The target is a DUF4160 domain-containing protein from Lactobacillus, or possibly one domain of it: MPNYFRFKNFVLYFYAGDGIEPIHVHITEGRPSKASVKLWLLEDGTCKLAYNRTDISDKELKKLEKFIELNIYRTKL

The starting binder is a nanobody, numbered sequentially along its chain: QVQLQESGGGLVQAGGSLRLSCAASGTGFRILNMGWYRQAPGKEREFVATIDLFGGTNYADSVKGRFTISRDNAKNTVYLQMNSLKPEDTAVYYCAVFALRLGRGLGFYYYWGQGTQVTVSS

Co-folded model of the target and the binder:
């Protein structure tokens, strides 16, 4: 079972926490890369930027954060 | 907890078709990826197909062009349309999901169904 999905030209990889850091998402453009955005996922339903090592703009990054908060965190059941 | 209920298995002649369904139920989870795995007697469980939240699909080479995975996000249900069935497709088919638990106990979890038997006769 994959731990990732695609949205537009991005790939979002989901990782469990390891006791040192919270659960998180890496976002890449196109294929997997060491150059990624890393977002911590928080229990209050928000994301916190850990780093952005890509050319993704602040504007596009805000859209990705909003996408995660509205579409992944929200319970639709 | 997420609970998975498979249906649609059965006996079919080679060349025939079946459609499997799997409904996910539970509260406080976001179902991200859904998929199908299968296990023939005496063999390891193997990947068949997966579908992500936005419809991105992956297939095992052995089923490409014959099987189609789809999902209905409103019902949290995944489907497997199996066409041109072969005797080697005979197995117990398991539904599986990758889910995010929200709020307390925030984390990623894998859930498995109990399986549905598919038997393809010559």
């Amino acid at each position: 079972m994959p731990n990732y999905f695609r949205f537009k030209n991005f790939v979002l990889y989901f990782y469990a926490g390891d006791g040192i850091e919270p659960i998180h998402v890496h976002i890449t453009e196109g294929r997997p890369s060491k150059a990624s955005v890393k977002l911590w996922l928080l229990e209050d339903g928000t994301c916190k930027l850990a780093y952005n090592r890509t050319d993704i703009s602040d504007k596009e990054l805000k859209k990705l954060e909003k996408f995660i908060e509205l579409n992944i965190y929200r319970t639709k059941l | 907890q997420v609970q998975l209920q498979e249906s649609g298995g059965g006996l079919v002649q080679a060349g025939g078709s079946l459609r499997l369904s799997c409904a996910a139920s539970g509260t406080g989870f976001r179902i991200l990826n859904m998929g199908w795995y299968r296990q023939a007697p005496g063999k390891e469980r193997e990947f068949v197909a997966t579908i992500d939240l936005f419809g991105g699909t992956n297939y095992a080479d052995s089923v490409k062009g014959r099987f189609t995975i789809s999902r209905d996000n409103a019902k949290n249900t995944v489907y497997l349309q199996m066409n041109s069935l072969k005797p080697e497709d005979t197995a117990v088919y398991y539904c599986a999901v990758f889910a995010l638990r929200l709020g307390r106990g925030l984390g990623f979890y894998y859930y498995w169904g109990q399986g549905t038997q598919v038997t393809v006769s010559s």

The site takes in the target's N-terminus (M1 to N3), strand residues including F5, F14 and L41, loop residues I23 and E43, a helical patch (F67, N71, I72) and the tail from Y73 to L77. All structures and outcomes here are computed, with no experimental measurement. Each design is compared with its parent, the best design so far.

Which way does F98T + L100Y + Y110L move binding?

Result: Predicted binding deteriorates sharply. In the parent, the binder's CDR3 rests F98 against target M1, N3 and F14, and Y110 against M1, while L100 skims I23, I72 and Y73. The variant has no reliable docked position. Losing two aromatic rings near M1 may be the reason, but the changes cannot be separated.

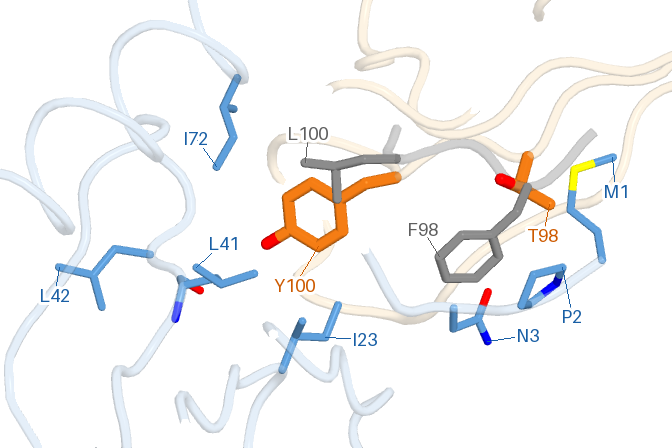
F98T and L100Y near target M1, N3, I23 and I72, with old side chains gray, new ones orange and target residues blue. Here and below, any dashes link polar atoms that lie close in one sampled model; the text goes by what most predictions agree on, which may be fewer bonds.

Does F29Y compromise recognition of the target?

Result: No, predicted recognition is about the same. In CDR1, F29 only grazes target L77, and tyrosine makes no lasting contact. The added hydroxyl seems to matter little at this edge, and the parent stays.

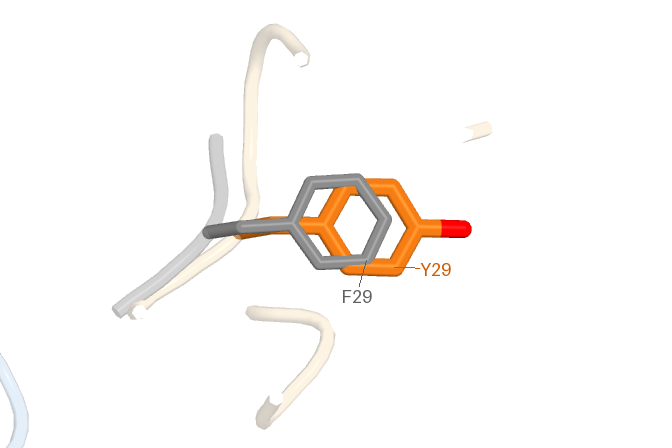
F29Y, with no target residue near enough to draw.

How does N33F + F54I + L100I alter recognition?

Result: It worsens greatly in the prediction, with no dependable complex. CDR1's N33 hydrogen-bonds to the target backbone at P2 and Y4, which a phenylalanine side chain cannot do. CDR2's F54 also gives up the ring that meets target F5, F7 and F67, and L100 changes shape at the margin. Any of these could contribute.

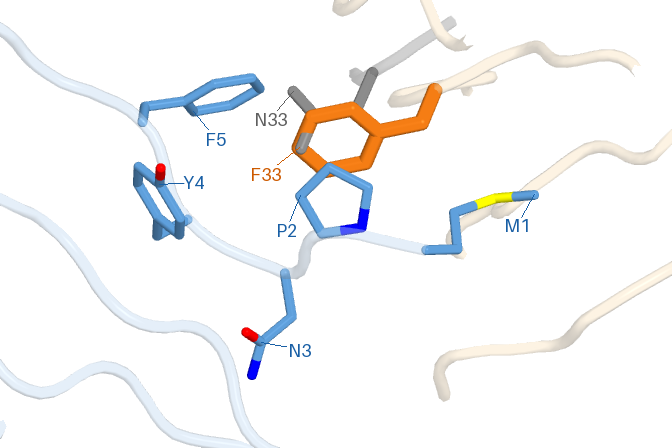
N33F beside target M1 through F5.

If only improved binders make the cut, does G28E qualify?

Result: It doesn't; predicted binding is flat. CDR1's G28 brushes target T75, while glutamate finds no consistent partner. Binder R30 now sits near target R74, both positively charged, with no evident net cost.

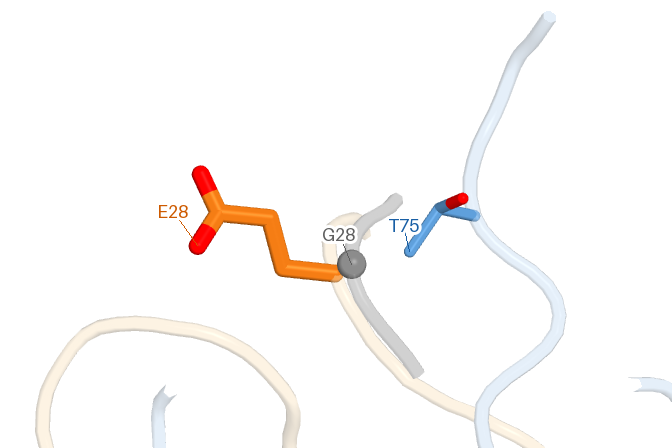
G28E near target T75.

Is G26H + G35F + A96I a better binder, a worse one or equivalent?

Result: A worse binder, as modelled. H26 loses glycine's faint contact with target L77. F35 and I96 press against target M1, which their small predecessors hardly reach, with F35 also meeting P2 and binder L32 gaining I72. But the binder loses hydrogen bonds from N33 to the P2 backbone and from framework Y37 to the M1 backbone, along with T50's contact with M1. The extra bulk probably displaces the target's N-terminus from its polar partners.

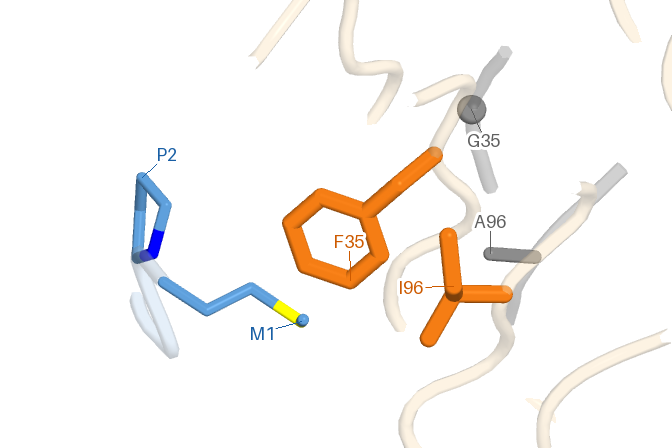
G35F and A96I around target M1 and P2.

Is L102R + L106P + G107S favourable or unfavourable for binding?

Result: Favourable in the prediction, and this becomes the parent. All three changes lie in CDR3. L102 leans on target Y73 and T75, whereas arginine only skirts the tail. P106 keeps leucine's contacts with I23 and E43 but drops L41 and L42, and S107 lightly touches A16 as well as I23. Elsewhere, binder L32 gains target F5 and I72, while R30 leaves I72 and approaches R74. Proline may steady the loop, though no change is tested alone.

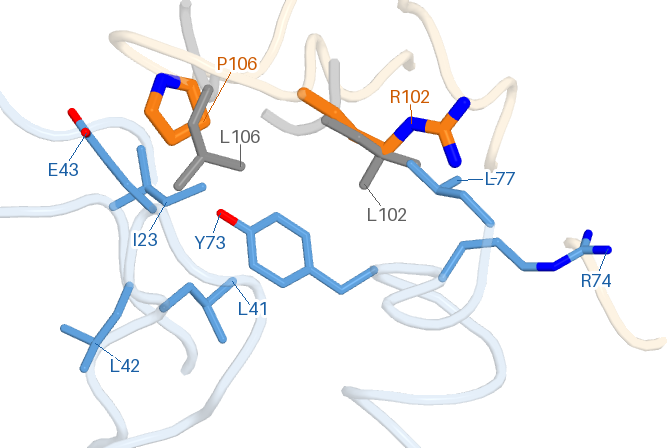
L106P and L102R among target I23, L41, E43, Y73 and R74.

In which direction does L53I + F98L + G103R take binding?

Result: Steeply downward, by prediction, with no convincing placement on the target. L53 in CDR2 contacts target F5, and G103 in CDR3 sits at the fringe of E43. Leucine at 98 remains hydrophobic but lacks the flat ring that meets M1, N3 and F14. That is a plausible cost, as is replacing a flexible glycine with bulky arginine.

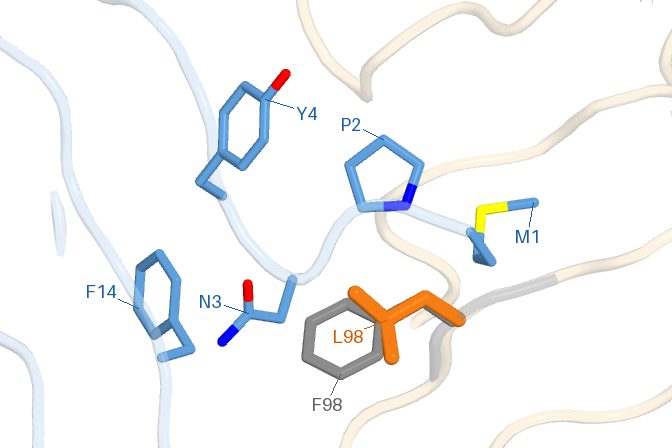
F98L overlaid on the parent's pose, near target M1, N3 and F14.

Is recognition compromised by L32F + S107R + F108Y?

Result: Yes, severely in the model, which finds no trustworthy fit. The binder's L32 nestles against target F5 and I72, S107 lies just off A16 and I23, and F108 covers F14, Y15, I23 and L41. Every replacement is larger, so crowding is possible, and tyrosine brings a hydroxyl to a largely nonpolar patch.

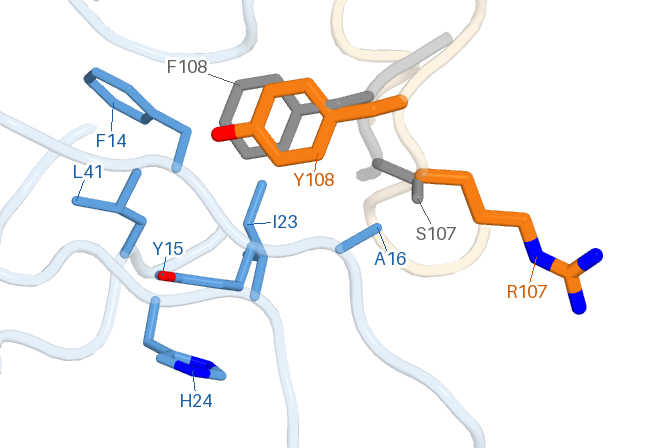
F108Y and S107R beside target F14, Y15, A16, I23 and L41.

What does Y110F do to recognition?

Result: Predicted recognition improves, and the change is carried forward. Both rings at this CDR3 position lie against target M1, and binder T50 loses its M1 contact, so the contacts do not explain the gain. Perhaps a ring without a hydroxyl better suits the greasy methionine side chain.

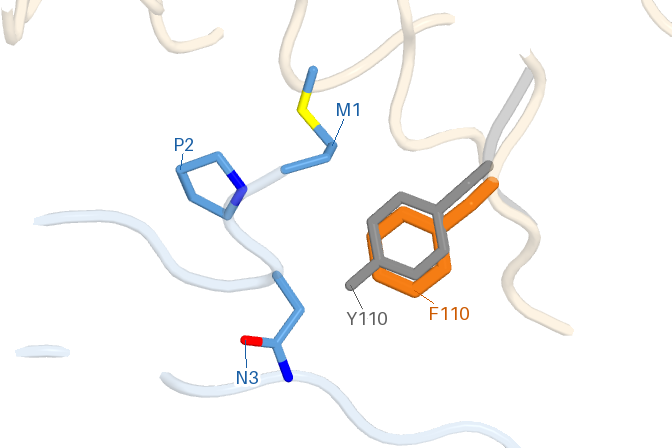
Y110F next to target M1, P2 and N3.

Does L32V + F54V + F98S earn a place as an improvement?

Result: It doesn't; predicted binding falls a long way and the docking is uncertain. The parent's L32 meets target F5, its F54 spans F5, F67, N71 and I72, and its F98 meets M1, N3 and F14. Shrinking all three probably strips away much of the hydrophobic contact.

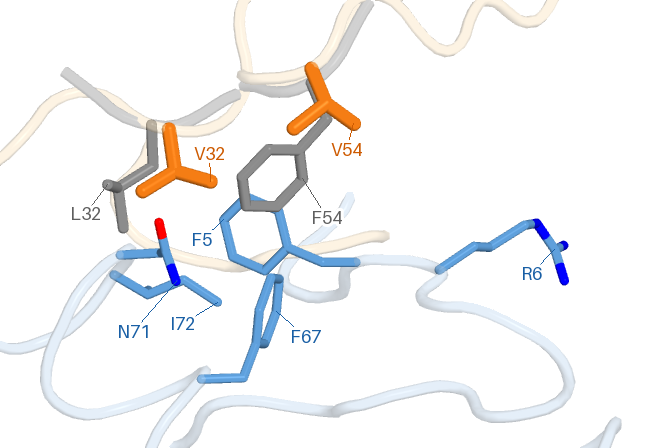
F54V and L32V placed on the parent's pose, by target F5, F67, N71 and I72.

How does V97L + L100V + P106D rate: better, worse or equivalent?

Result: Much worse, as computed, with no well-defined complex. In the parent's CDR3, V97 is marginal to target M1, L100 contacts Y73, and P106 lies against I23, E43, Y73 and T75. Aspartate would put a negative charge near E43 and remove proline's rigidity, while valine shortens the reach to Y73. Either could hurt.

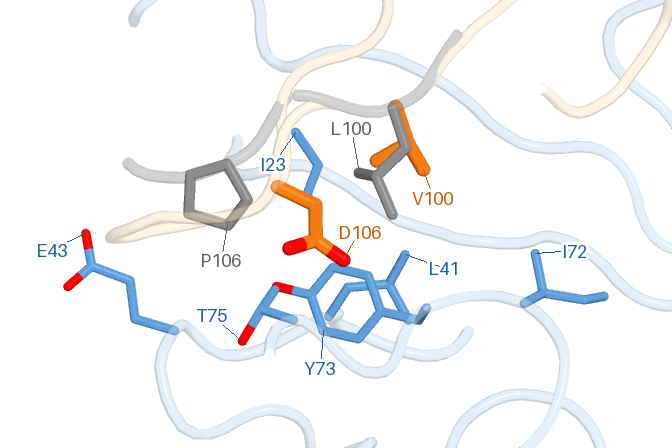
P106D and L100V superimposed on the parent's pose, near target I23, E43, Y73 and T75.

Does N58D favour or disfavour binding?

Result: It is strongly unfavourable in this prediction, and the variant cannot be placed with assurance. The change adds a negative charge in CDR2, but N58 has no regular contact with the target, so the contacts offer no explanation.

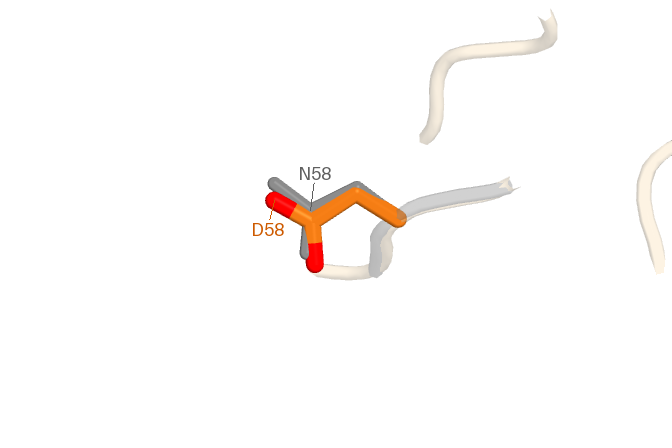
N58D laid over the parent's pose, with no target residue close enough to show.

Where does F98S send binding?

Result: Predicted binding drops sharply, leaving no credible docked arrangement. Here the change at binder position 98 stands alone. Small, polar serine cannot cover target M1, N3 and F14 as phenylalanine does, which suggests the ring is an anchor and fits the earlier losses involving this position.

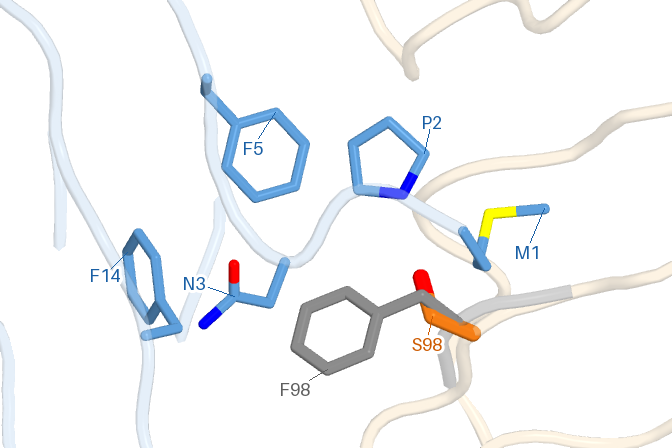
F98S set on the parent's pose, among target M1, N3, F5 and F14.

Does recognition suffer with D52K + R102K + S107K?

Result: Yes, predicted recognition suffers badly, and the binding mode is unresolved. CDR2's D52 lies against target F5, R102 against T75, and S107 close to A16, G17 and I23. Lysine reverses the charge at 52 and adds length and charge at 107. Both look more disruptive than the like-for-like swap at 102, but none is isolated.

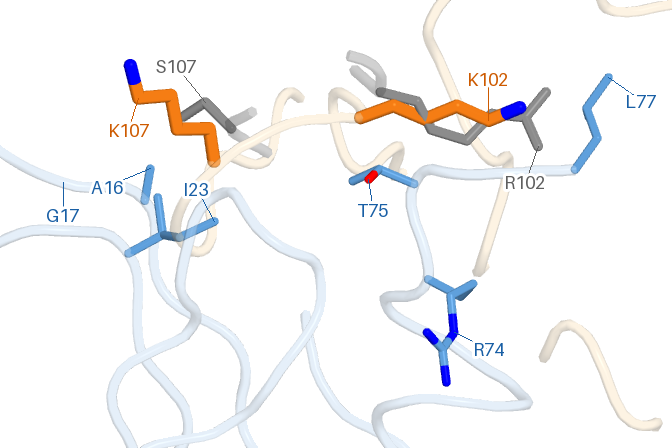
R102K and S107K overlaid on the parent's pose, near target A16, I23, R74 and T75.

How does recognition respond to R30I + L100Y + G105P?

Result: It is predicted to worsen greatly, with no reliable fit. The binder's R30 hydrogen-bonds to the target's N71 backbone, and the backbone of G105 bonds to E43. Isoleucine has no side-chain donor, and proline lacks a backbone NH, so both bonds may be lost. Tyrosine at 100 could also crowd target Y73.

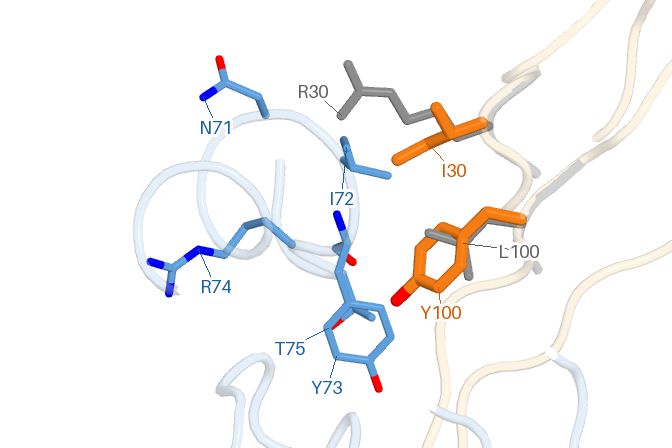
R30I and L100Y on the parent's pose, alongside target N71 through T75.

Would L32N pass a screen for improved binding?

Result: It wouldn't; predicted binding goes far down, and no persuasive complex emerges. This lone change replaces leucine with a polar amide of similar size against target F5. The position seems to want a hydrophobe, and the losses in designs carrying valine or phenylalanine hint that shape matters too.

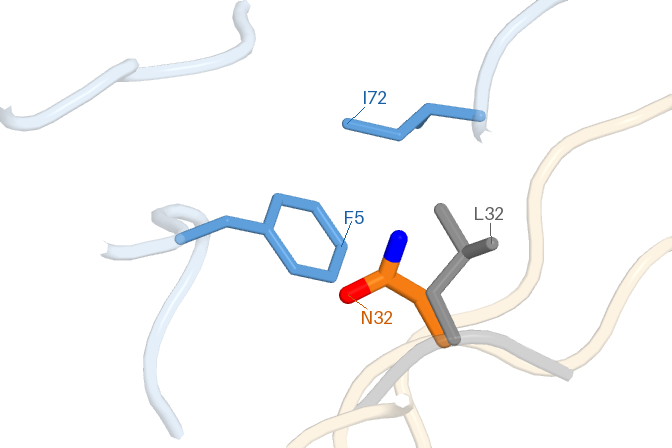
L32N superimposed on the parent's pose, beside target F5 and I72.

Is F29Y + N58D + R102G better, worse or equivalent?

Result: A better binder by prediction, and the new parent. Y29 brushes target L77, D58 stays clear of the target, and G102 only skims T75 and L77, where arginine leans on T75. Binder R30 and L100 gain contact with R74, and F98 with F5, while P106 loses I23 and F108 loses Y15.

Removing arginine may let CDR3 settle closer to the positively charged R74. That remains an inference: F29Y alone is neutral and N58D alone is strongly unfavourable in earlier parents, but R102G is never tried by itself. The effect of N58D appears to depend on context.

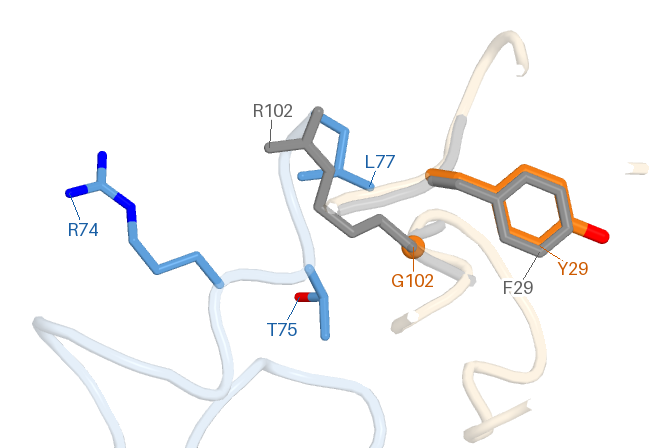
R102G and F29Y near target R74, T75 and L77.

Is T50L + L53V + L100I favourable or unfavourable?

Result: Very unfavourable, as modelled, with the binder's position left in doubt. In CDR2, T50 contacts target P2 and L53 glances off F5 and N71, while CDR3's L100 rests against Y73 and R74. Leucine at 50 may crowd the N-terminus, and isoleucine's branch near the backbone may fit the tail poorly.

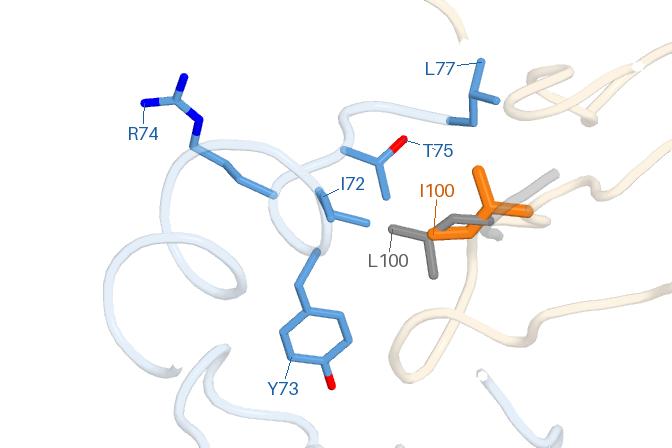
L100I beside target I72, Y73, R74, T75 and L77.

Which way does binding go with N33I + F98V + F110D?

Result: Predicted binding deteriorates heavily, without a dependable docked structure. Isoleucine cannot make N33's hydrogen bonds to the target backbone at P2 and Y4. Valine removes the ring that meets M1, N3, F5 and F14, and aspartate puts a charge where F110 contacts M1 and N3. Together they probably dismantle the hold on the N-terminus.

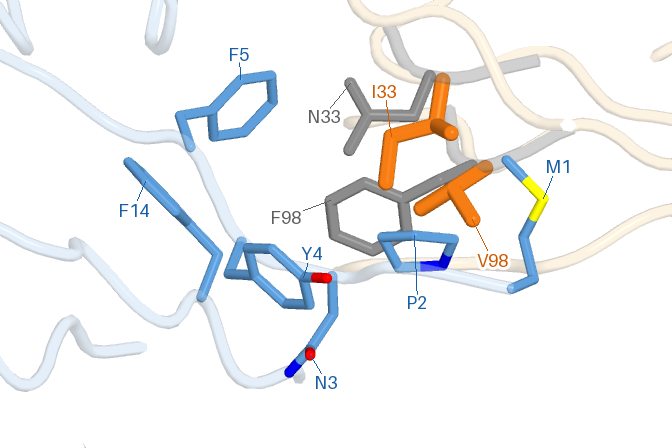
N33I and F98V placed on the parent's pose, around target M1 through F5 and F14.

The best design overall carries F29Y + N58D + L102G + L106P + G107S + Y110F relative to the start. It is predicted to bind far better, with a confidently modelled interface: QVQLQESGGGLVQAGGSLRLSCAASGTGYRILNMGWYRQAPGKEREFVATIDLFGGTDYADSVKGRFTISRDNAKNTVYLQMNSLKPEDTAVYYCAVFALRGGRGPSFYFYWGQGTQVTVSS

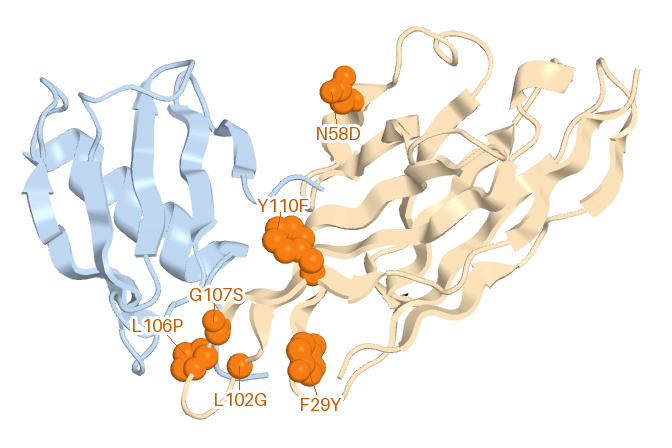
The whole final complex, with the target pale blue, the binder pale orange and side chains that differ from the start as orange spheres.

For this target, the predictions favour a binder that holds the N-terminus with both rings and hydrogen bonds. F98 and F110 supply the rings around target M1 and N3, while N33 and Y37 bond to the target backbone. The small residues at binder positions 35 and 96 seem to leave it room. Target F5 calls for hydrophobic partners, here L32 and F54, and binder F108 covers target F14, I23 and L41.

Along the helix and tail, the favoured arrangement has binder R30 bonding to the N71 backbone and L100 and P106 against Y73. The backbones of binder G103 and G105 bond to target T75 and E43, with glycine also at 102.

The clearest things to avoid are small or polar replacements for F98 and a polar residue at 32. Designs that add bulk around target M1, remove the binder's hydrogen-bonding groups or put long positive side chains at 107 also fare poorly in the predictions, though that evidence comes from combined changes.